Scientist: How does a binder cover a surface where exposed aromatic and aliphatic side chains sit among acids and amides? That is the problem on this STAS/SEC14 domain-containing protein from Pontibacter.

The target is: MTISSTPAADLVYLPDTEVLMLRWKEKPDTTSFKKEYMMAFQFVAKYPHIRYYCTDLTKSGAFERDQELWLTTYFYDTVNKLLHADVFAAVVFSEKHFNAIVHNYMLQAANAKHNFIHFNYFTLLPEALHWLRSIKKDQDMIIS

The starting minibinder is: MSPEQRELRRLARRFVRDYRRLKRFLDRIGDNGELTPEERAEFRSLRRRANSSEMRLKAYARRNGLDFSEFLEELQ

Here is the predicted structure of the unmutated complex.
Amino acid sequence: MTISSTPAADLVYLPDTEVLMLRWKEKPDTTSFKKEYMMAFQFVAKYPHIRYYCTDLTKSGAFERDQELWLTTYFYDTVNKLLHADVFAAVVFSEKHFNAIVHNYMLQAANAKHNFIHFNYFTLLPEALHWLRSIKKDQDMIIS
Amino acid sequence: MSPEQRELRRLARRFVRDYRRLKRFLDRIGDNGELTPEERAEFRSLRRRANSSEMRLKAYARRNGLDFSEFLEELQ
Repeated sequence: MTISSTPAADLVYLPDTEVLMLRWKEKPDTTSFKKEYMMAFQFVAKYPHIRYYCTDLTKSGAFERDQELWLTTYFYDTVNKLLHADVFAAVVFSEKHFNAIVHNYMLQAANAKHNFIHFNYFTLLPEALHWLRSIKKDQDMIIS
Repeated sequence: MSPEQRELRRLARRFVRDYRRLKRFLDRIGDNGELTPEERAEFRSLRRRANSSEMRLKAYARRNGLDFSEFLEELQ
């Protein structure tokens, strides 16, 4: 189910696995960046059961510093106020960003304000989606 | 130290250990192109372990209203 498709990004919902996926086709400018994340927020406000997220950065690379700052100082807090629940976020980078993956992983862990987001980092989209399916399967078994 | 703070410290130290193992692996292989099959398998295992310990740490901290940032200072 395609929610948005632009030259810069695709926002897609995968209903079978309940994954909301944001795929960047190029490095975004900050206006496009905020627009896609706010569109994702509006979708989740309509379907607040969604807990599984995937961001594909293989073609865009890492975000700019002001974009990362907007996520950490505004967007994640806004999502937390809406959901009041743990969420799982898979991020996919090209292998050229391995050291950045490790450093970002530690920065996310050290950011205790956003401990409701469980990030994991991958270099292959199928592995990221498999991880989210495995988490969902485990979550469904615990709740049942 | 309370039982909850003692458990938090244990979970944080486990995460720190798993992170350091992953970082040493990444430092060893560098940014030299694609991984070999053996390197991909090792990366996958180290990533899984670090992710699992992070998730347990964050879930415990959130459930008990605790802050683990002081235990991460060991990573500096």

Colleague: It has to match greasy and polar patches side by side. Every structure and binding effect here is a computed estimate, not a measurement. The binder has three helices and 76 residues, so any higher residue number we mention is the target's.

Scientist: R44, on helix 2, forms a salt bridge with the target's E127. Any binding benefit from R44F?

Colleague: None, it's a predicted liability. The design finds no reliable bound position, plausibly because phenylalanine cannot replace the charge pairing.

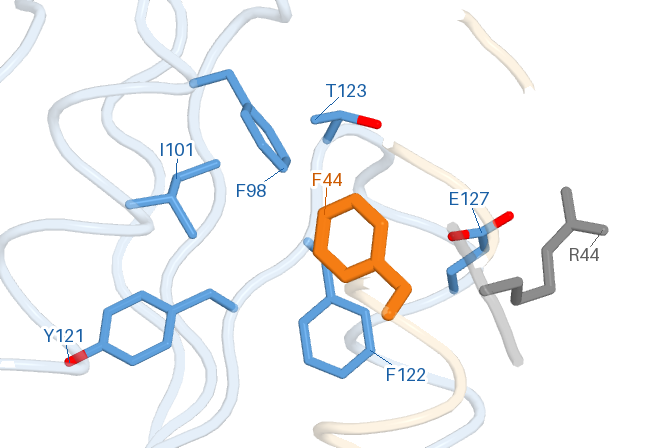
R44F near E127 and F122, with the old side chain gray, the new one orange and target residues blue. The close-ups each come from a single predicted structure, whose polar contacts are dashed; the discussion ignores those that don't recur across predictions.

Scientist: L26, on helix 1, rests against F98 and V102. What is the expected effect of L26A?

Colleague: Much stronger predicted binding, making this the current lead. A26 keeps V102 and its backbone hydrogen-bonds to N99, while neighbors K23, F25 and D27 gain contacts. A smaller side chain probably lets the helix settle closer.

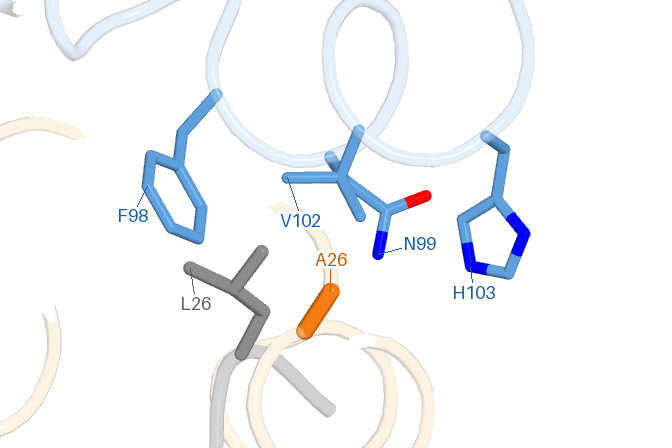
L26A beside target F98, N99 and V102.

Scientist: Y19, on helix 1, touches L107. Does Y19V enhance affinity over the current lead?

Colleague: No, predicted affinity falls. Valine makes no lasting contact, perhaps being too short, and the bond from A26 to N99 disappears.

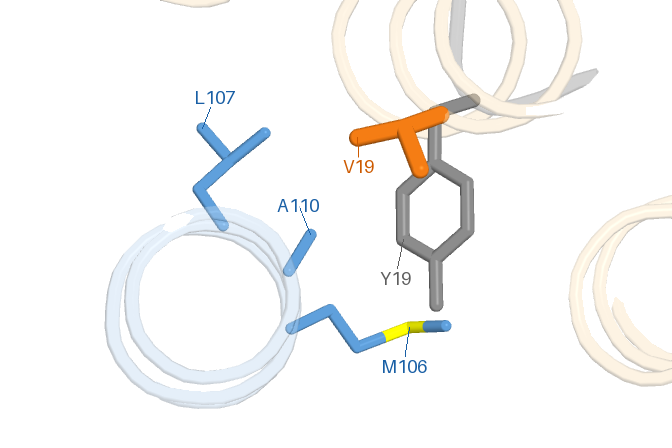
Y19V near target M106, L107 and A110.

Scientist: Loop residue L35 contacts E95 and F98, with a backbone hydrogen bond to E95. Any benefit from L35I?

Colleague: None, it's a large predicted liability. Only the F98 contact survives. Branching next to the backbone may distort the loop.

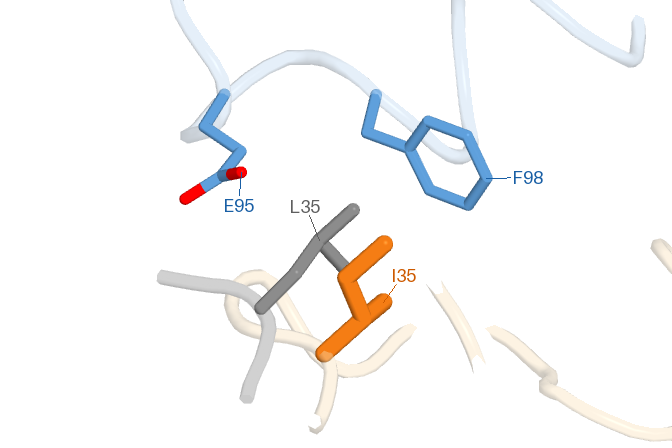
L35I beside target E95 and F98.

Scientist: N51, on helix 2, touches N120 and hydrogen-bonds to the F119 backbone. What should N51F do?

Colleague: It's expected to enhance binding, and is kept. The ring lies against H118, F119, N120 and W131, and that burial apparently outweighs the lost bond.

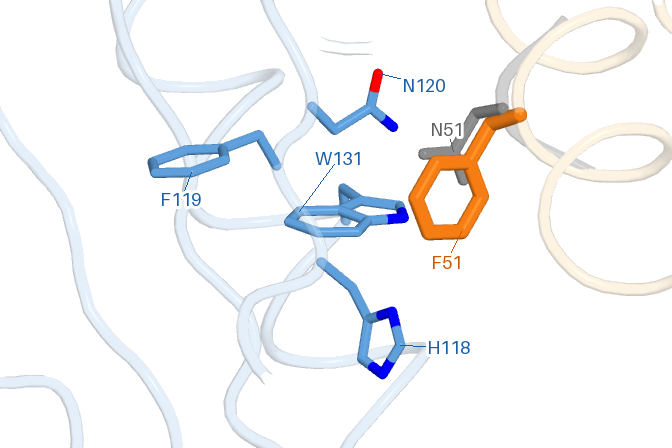
N51F with target H118, F119, N120 and W131.

Scientist: E54 on helix 2 grazes A110, and L72 on helix 3 contacts N111. Does E54H with L72T improve affinity?

Colleague: Yes, in the prediction, and both carry forward. H54 rests on A110 and T72 hydrogen-bonds to N111. Either could be responsible.

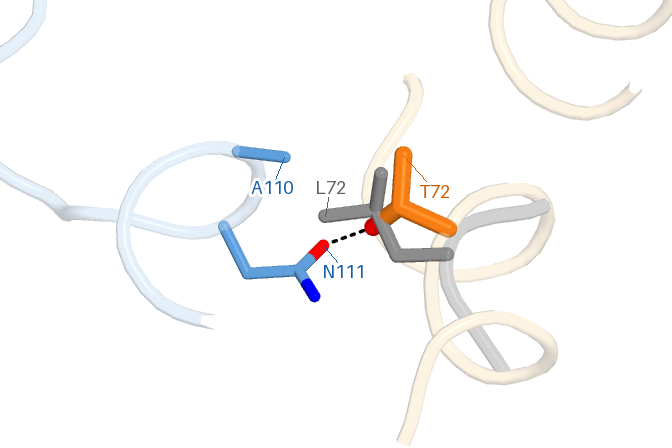
L72T beside target A110 and N111.

Scientist: With H54 against A110, any benefit from H54F?

Colleague: None, predicted binding drops sharply. The ring meets Q108 instead, and distant D31 loses its bonds to the target backbone, suggesting that the binder shifts.

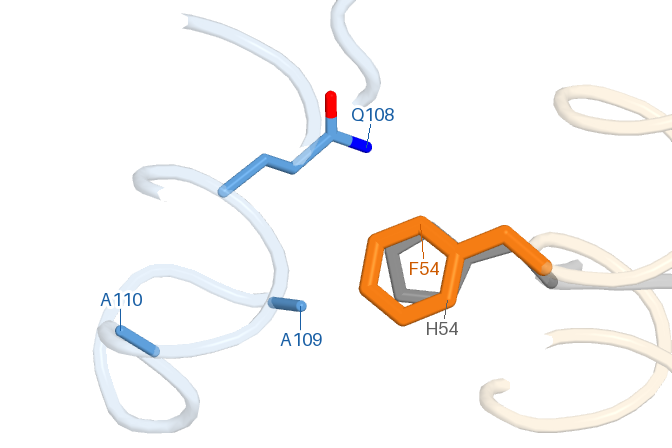
H54F near target Q108, A109 and A110.

Scientist: F15 touches A110, and loop residue D31 bonds to the F98 and N99 backbone. R47 pairs with E127, and K58 bonds to H118. What do you expect from F15A, D31E, R47K and K58R together?

Colleague: Greatly diminished predicted binding. A15 loses contact and E31 only brushes N99. K47 trades the salt bridge for the Y121 backbone, while R58 bonds to the I117 backbone. Even swaps that preserve charge can change partners, though no single culprit is isolated.

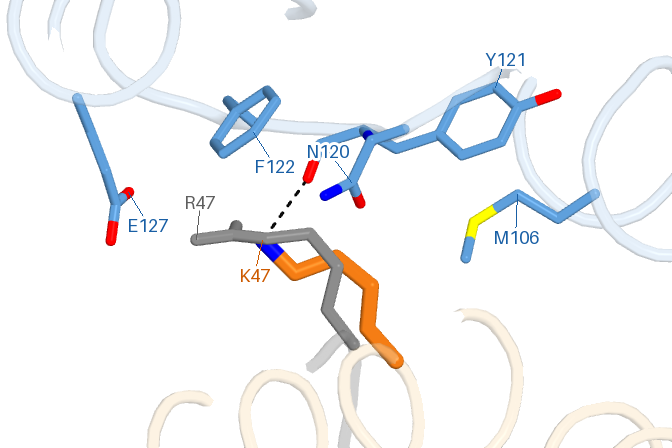
R47K among target M106, Y121, F122 and E127.

Scientist: I29 contacts F98, G30 skims F98 and N99, R40 pairs with E95, and K58 meets N115 and H118. Does combining I29V, G30V, R40E and K58I enhance affinity?

Colleague: No, it's predicted to be far weaker, with no dependable binding geometry. An acid facing E95 or the loss of a flexible loop glycine could contribute.

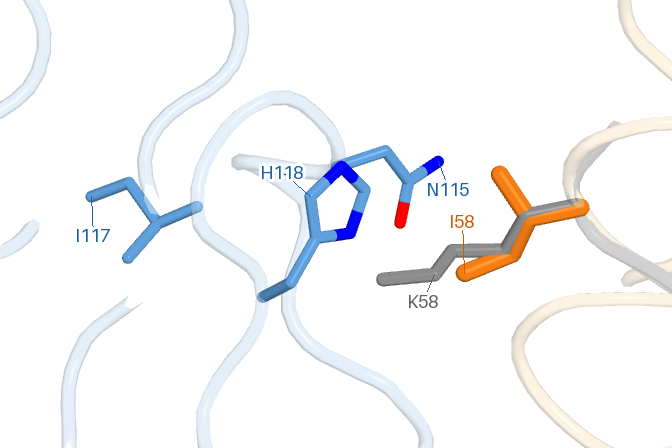
K58I near target N115, I117 and H118, with the variant laid onto the earlier design's pose.

Scientist: Y19 now touches M106, L107 and A110. Any benefit from Y19E?

Colleague: No predicted benefit or harm, so tyrosine stays. Glutamate still reaches L107, which valine does not, so length may matter more than aromaticity.

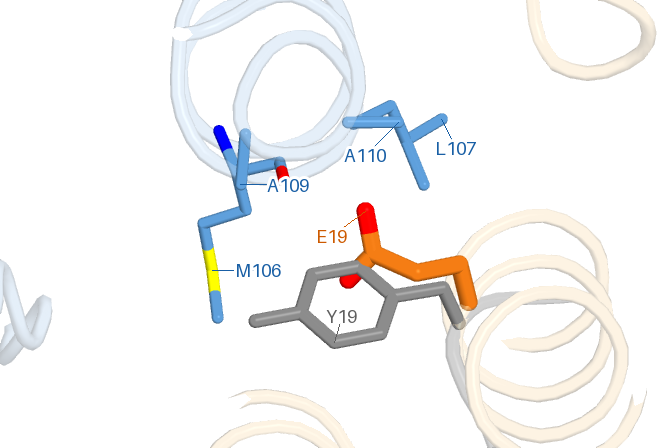
Y19E near target M106, L107 and A110.

Scientist: Besides Y19 on that patch, F25 touches F98, D27 bonds to N99 and H103, and L35 holds E95 and F98. What should Y19M, F25L, D27E and L35F do together?

Colleague: They're expected to enhance binding, and this becomes the current lead. M19 lies on Y105 and M106, L25 and F35 retain their predecessors' contacts, and E27 only grazes N99. The binder's F43 also gains F93 and T123. The credit belongs to the set.

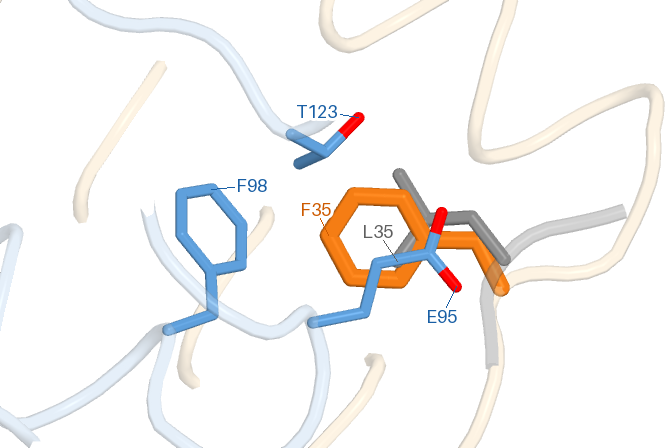
L35F with target E95, F98 and T123.

Scientist: M19 sits on Y105 and M106, F51 spans H118 to N120 plus W131, M55 touches H118, and N64 has no stable partner. Do M19F, F51N, M55L and N64H raise affinity?

Colleague: No, modelled affinity declines. F19 adds A109, L55 keeps H118, and H64 stays free, but N51 retains only N120. Given the earlier gain from N51F, losing that ring probably contributes.

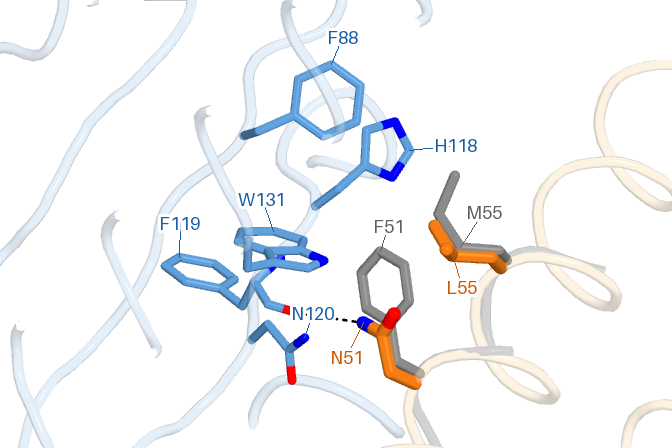
F51N and M55L near target H118, N120 and W131.

Scientist: E27, on helix 1, hardly reaches N99. Any benefit from E27K?

Colleague: Neither benefit nor harm is predicted, so E27 stays. Lysine is equally peripheral, which may explain why reversing the charge matters little.

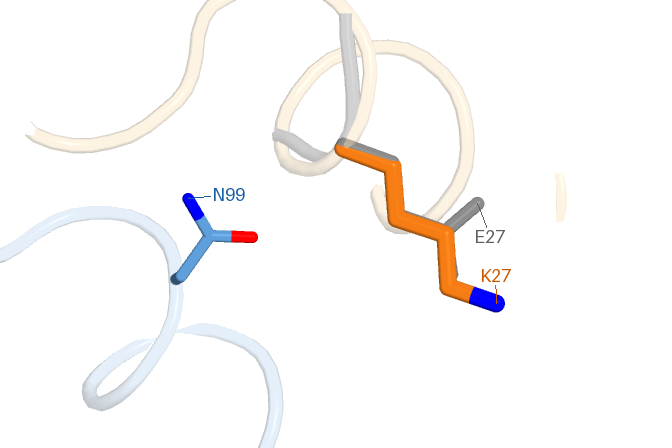
E27K beside target N99.

Scientist: I29 touches F98, while F43 on helix 2 nestles among F93, F98, Y121 and T123. What is expected from I29L with F43M?

Colleague: Diminished binding, by the prediction. L29 scarcely meets F98, M43 loses F93 and Y121, and hydrogen bonds to N99 go. Looser packing in this aromatic cluster is a likely cause.

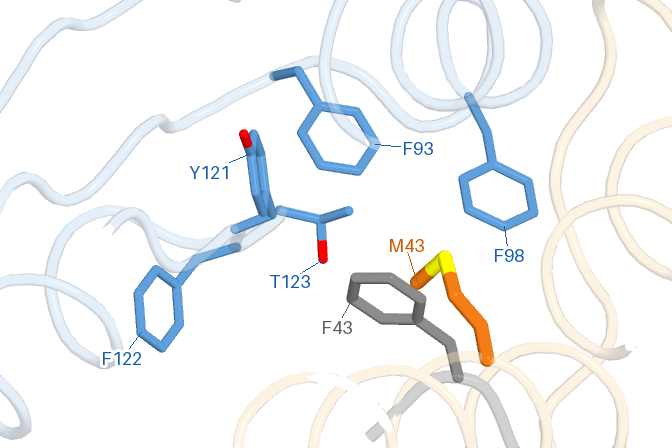
F43M among target F93, F98, Y121 and T123.

Scientist: D31 hydrogen-bonds to N99. Does D31I enhance affinity?

Colleague: No, predicted affinity is comparable, and D31 remains. Isoleucine leans on N99 while N32 gains a backbone bond with K96, possibly compensating.

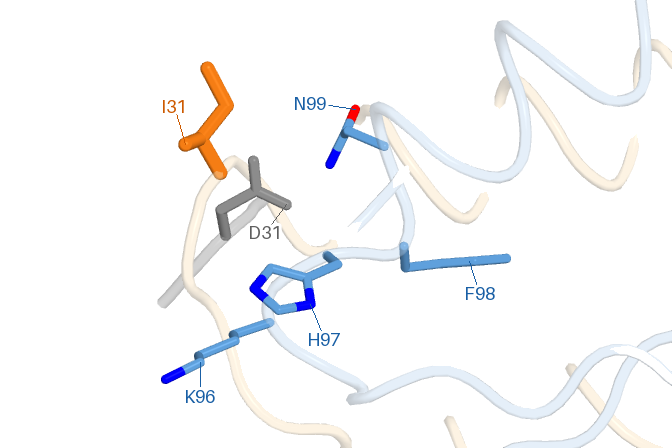
D31I near target K96 and N99.

Scientist: M55, on helix 2, lies against H118. Any benefit from M55Y?

Colleague: No predicted gain or loss, so methionine stays. Tyrosine also meets H118, and its ring seems to add nothing.

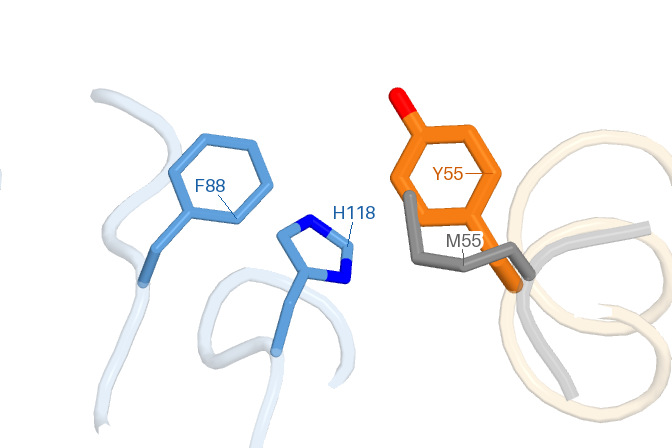
M55Y beside target F88 and H118.

Scientist: N64 lacks a steady partner, and loop residue F68 contacts A112 and N115. What should N64H with F68Y do?

Colleague: They're expected to have no real effect, and neither is kept. H64 remains unengaged. Y68 loses N115 while K58 bonds to that residue's backbone, perhaps an even trade.

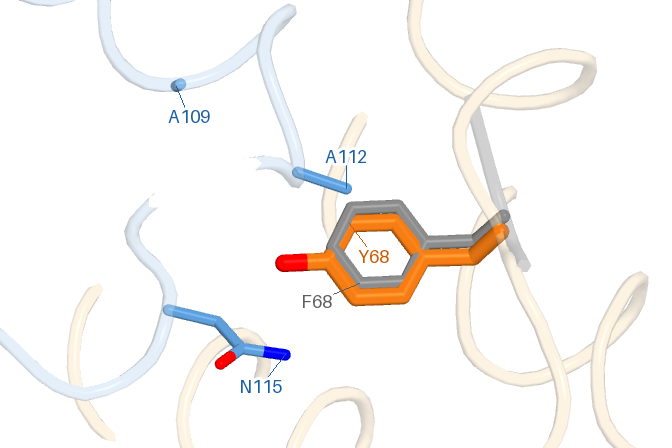
F68Y near target A112 and N115.

Scientist: F15 touches A109, L25 touches F98, F51 covers the patch by W131, and L75 on helix 3 meets M106, A109 and A110. Do F15M, L25K, F51Y and L75F enhance affinity?

Colleague: No, computed affinity is greatly diminished. M15 and K25 disengage, Y51 loses H118 and F119, and F75 loses A109. Packing appears to erode in several places, so the blame can't be divided.

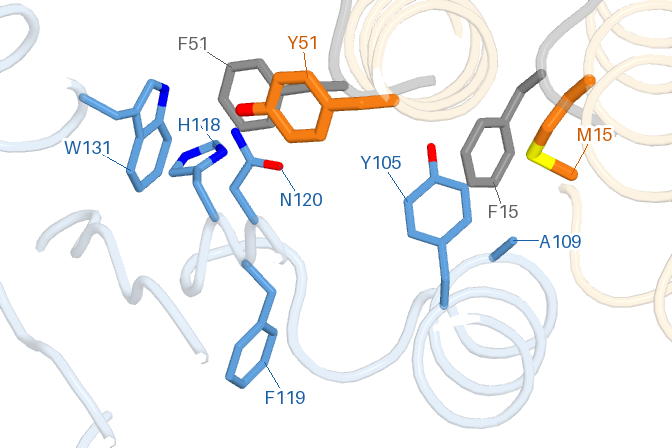
F51Y and F15M with target A109, H118, N120 and W131.

Scientist: Which design is best overall?

Colleague: The one carrying Y19M, F25L, L26A, D27E, L35F, N51F, E54H and L72T, which is predicted to bind far better than the start.

Its sequence is: MSPEQRELRRLARRFVRDMRRLKRLAERIGDNGEFTPEERAEFRSLRRRAFSSHMRLKAYARRNGLDFSEFTEELQ

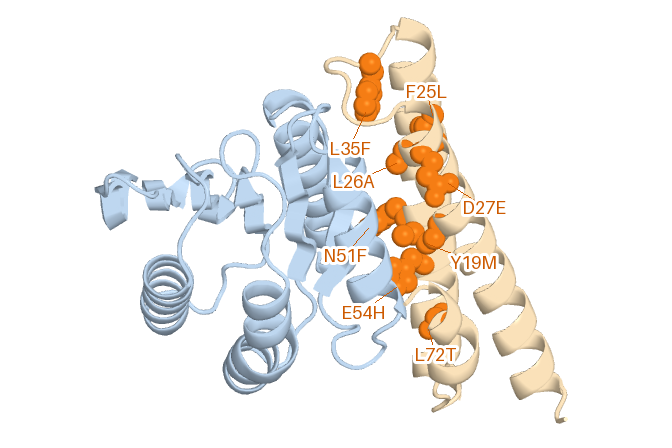
The final complex, with the target pale blue, the binder pale orange and side chains that differ from the start as orange spheres.

Scientist: So what does this target want from a binder?

Colleague: The predictions favor a small residue at binder position 26 against N99 and V102, phenylalanine at 51 beside W131, and a side chain at 19 long enough to reach the target helix. With less direct evidence, they favor hydrophobic residues at 25, 29, 35 and 43 around F98, with the backbone of 35 bonded to E95. They also favor arginines at 40, 44 and 47 facing E95 and E127, though only 44 is changed alone.

Positions 27, 31 and 55 tolerate the single mutations considered. The predictions argue against beta-branched residues at 19 or 35, phenylalanine at 44 or 54, and combinations that strip away salt bridges or hydrophobic cover.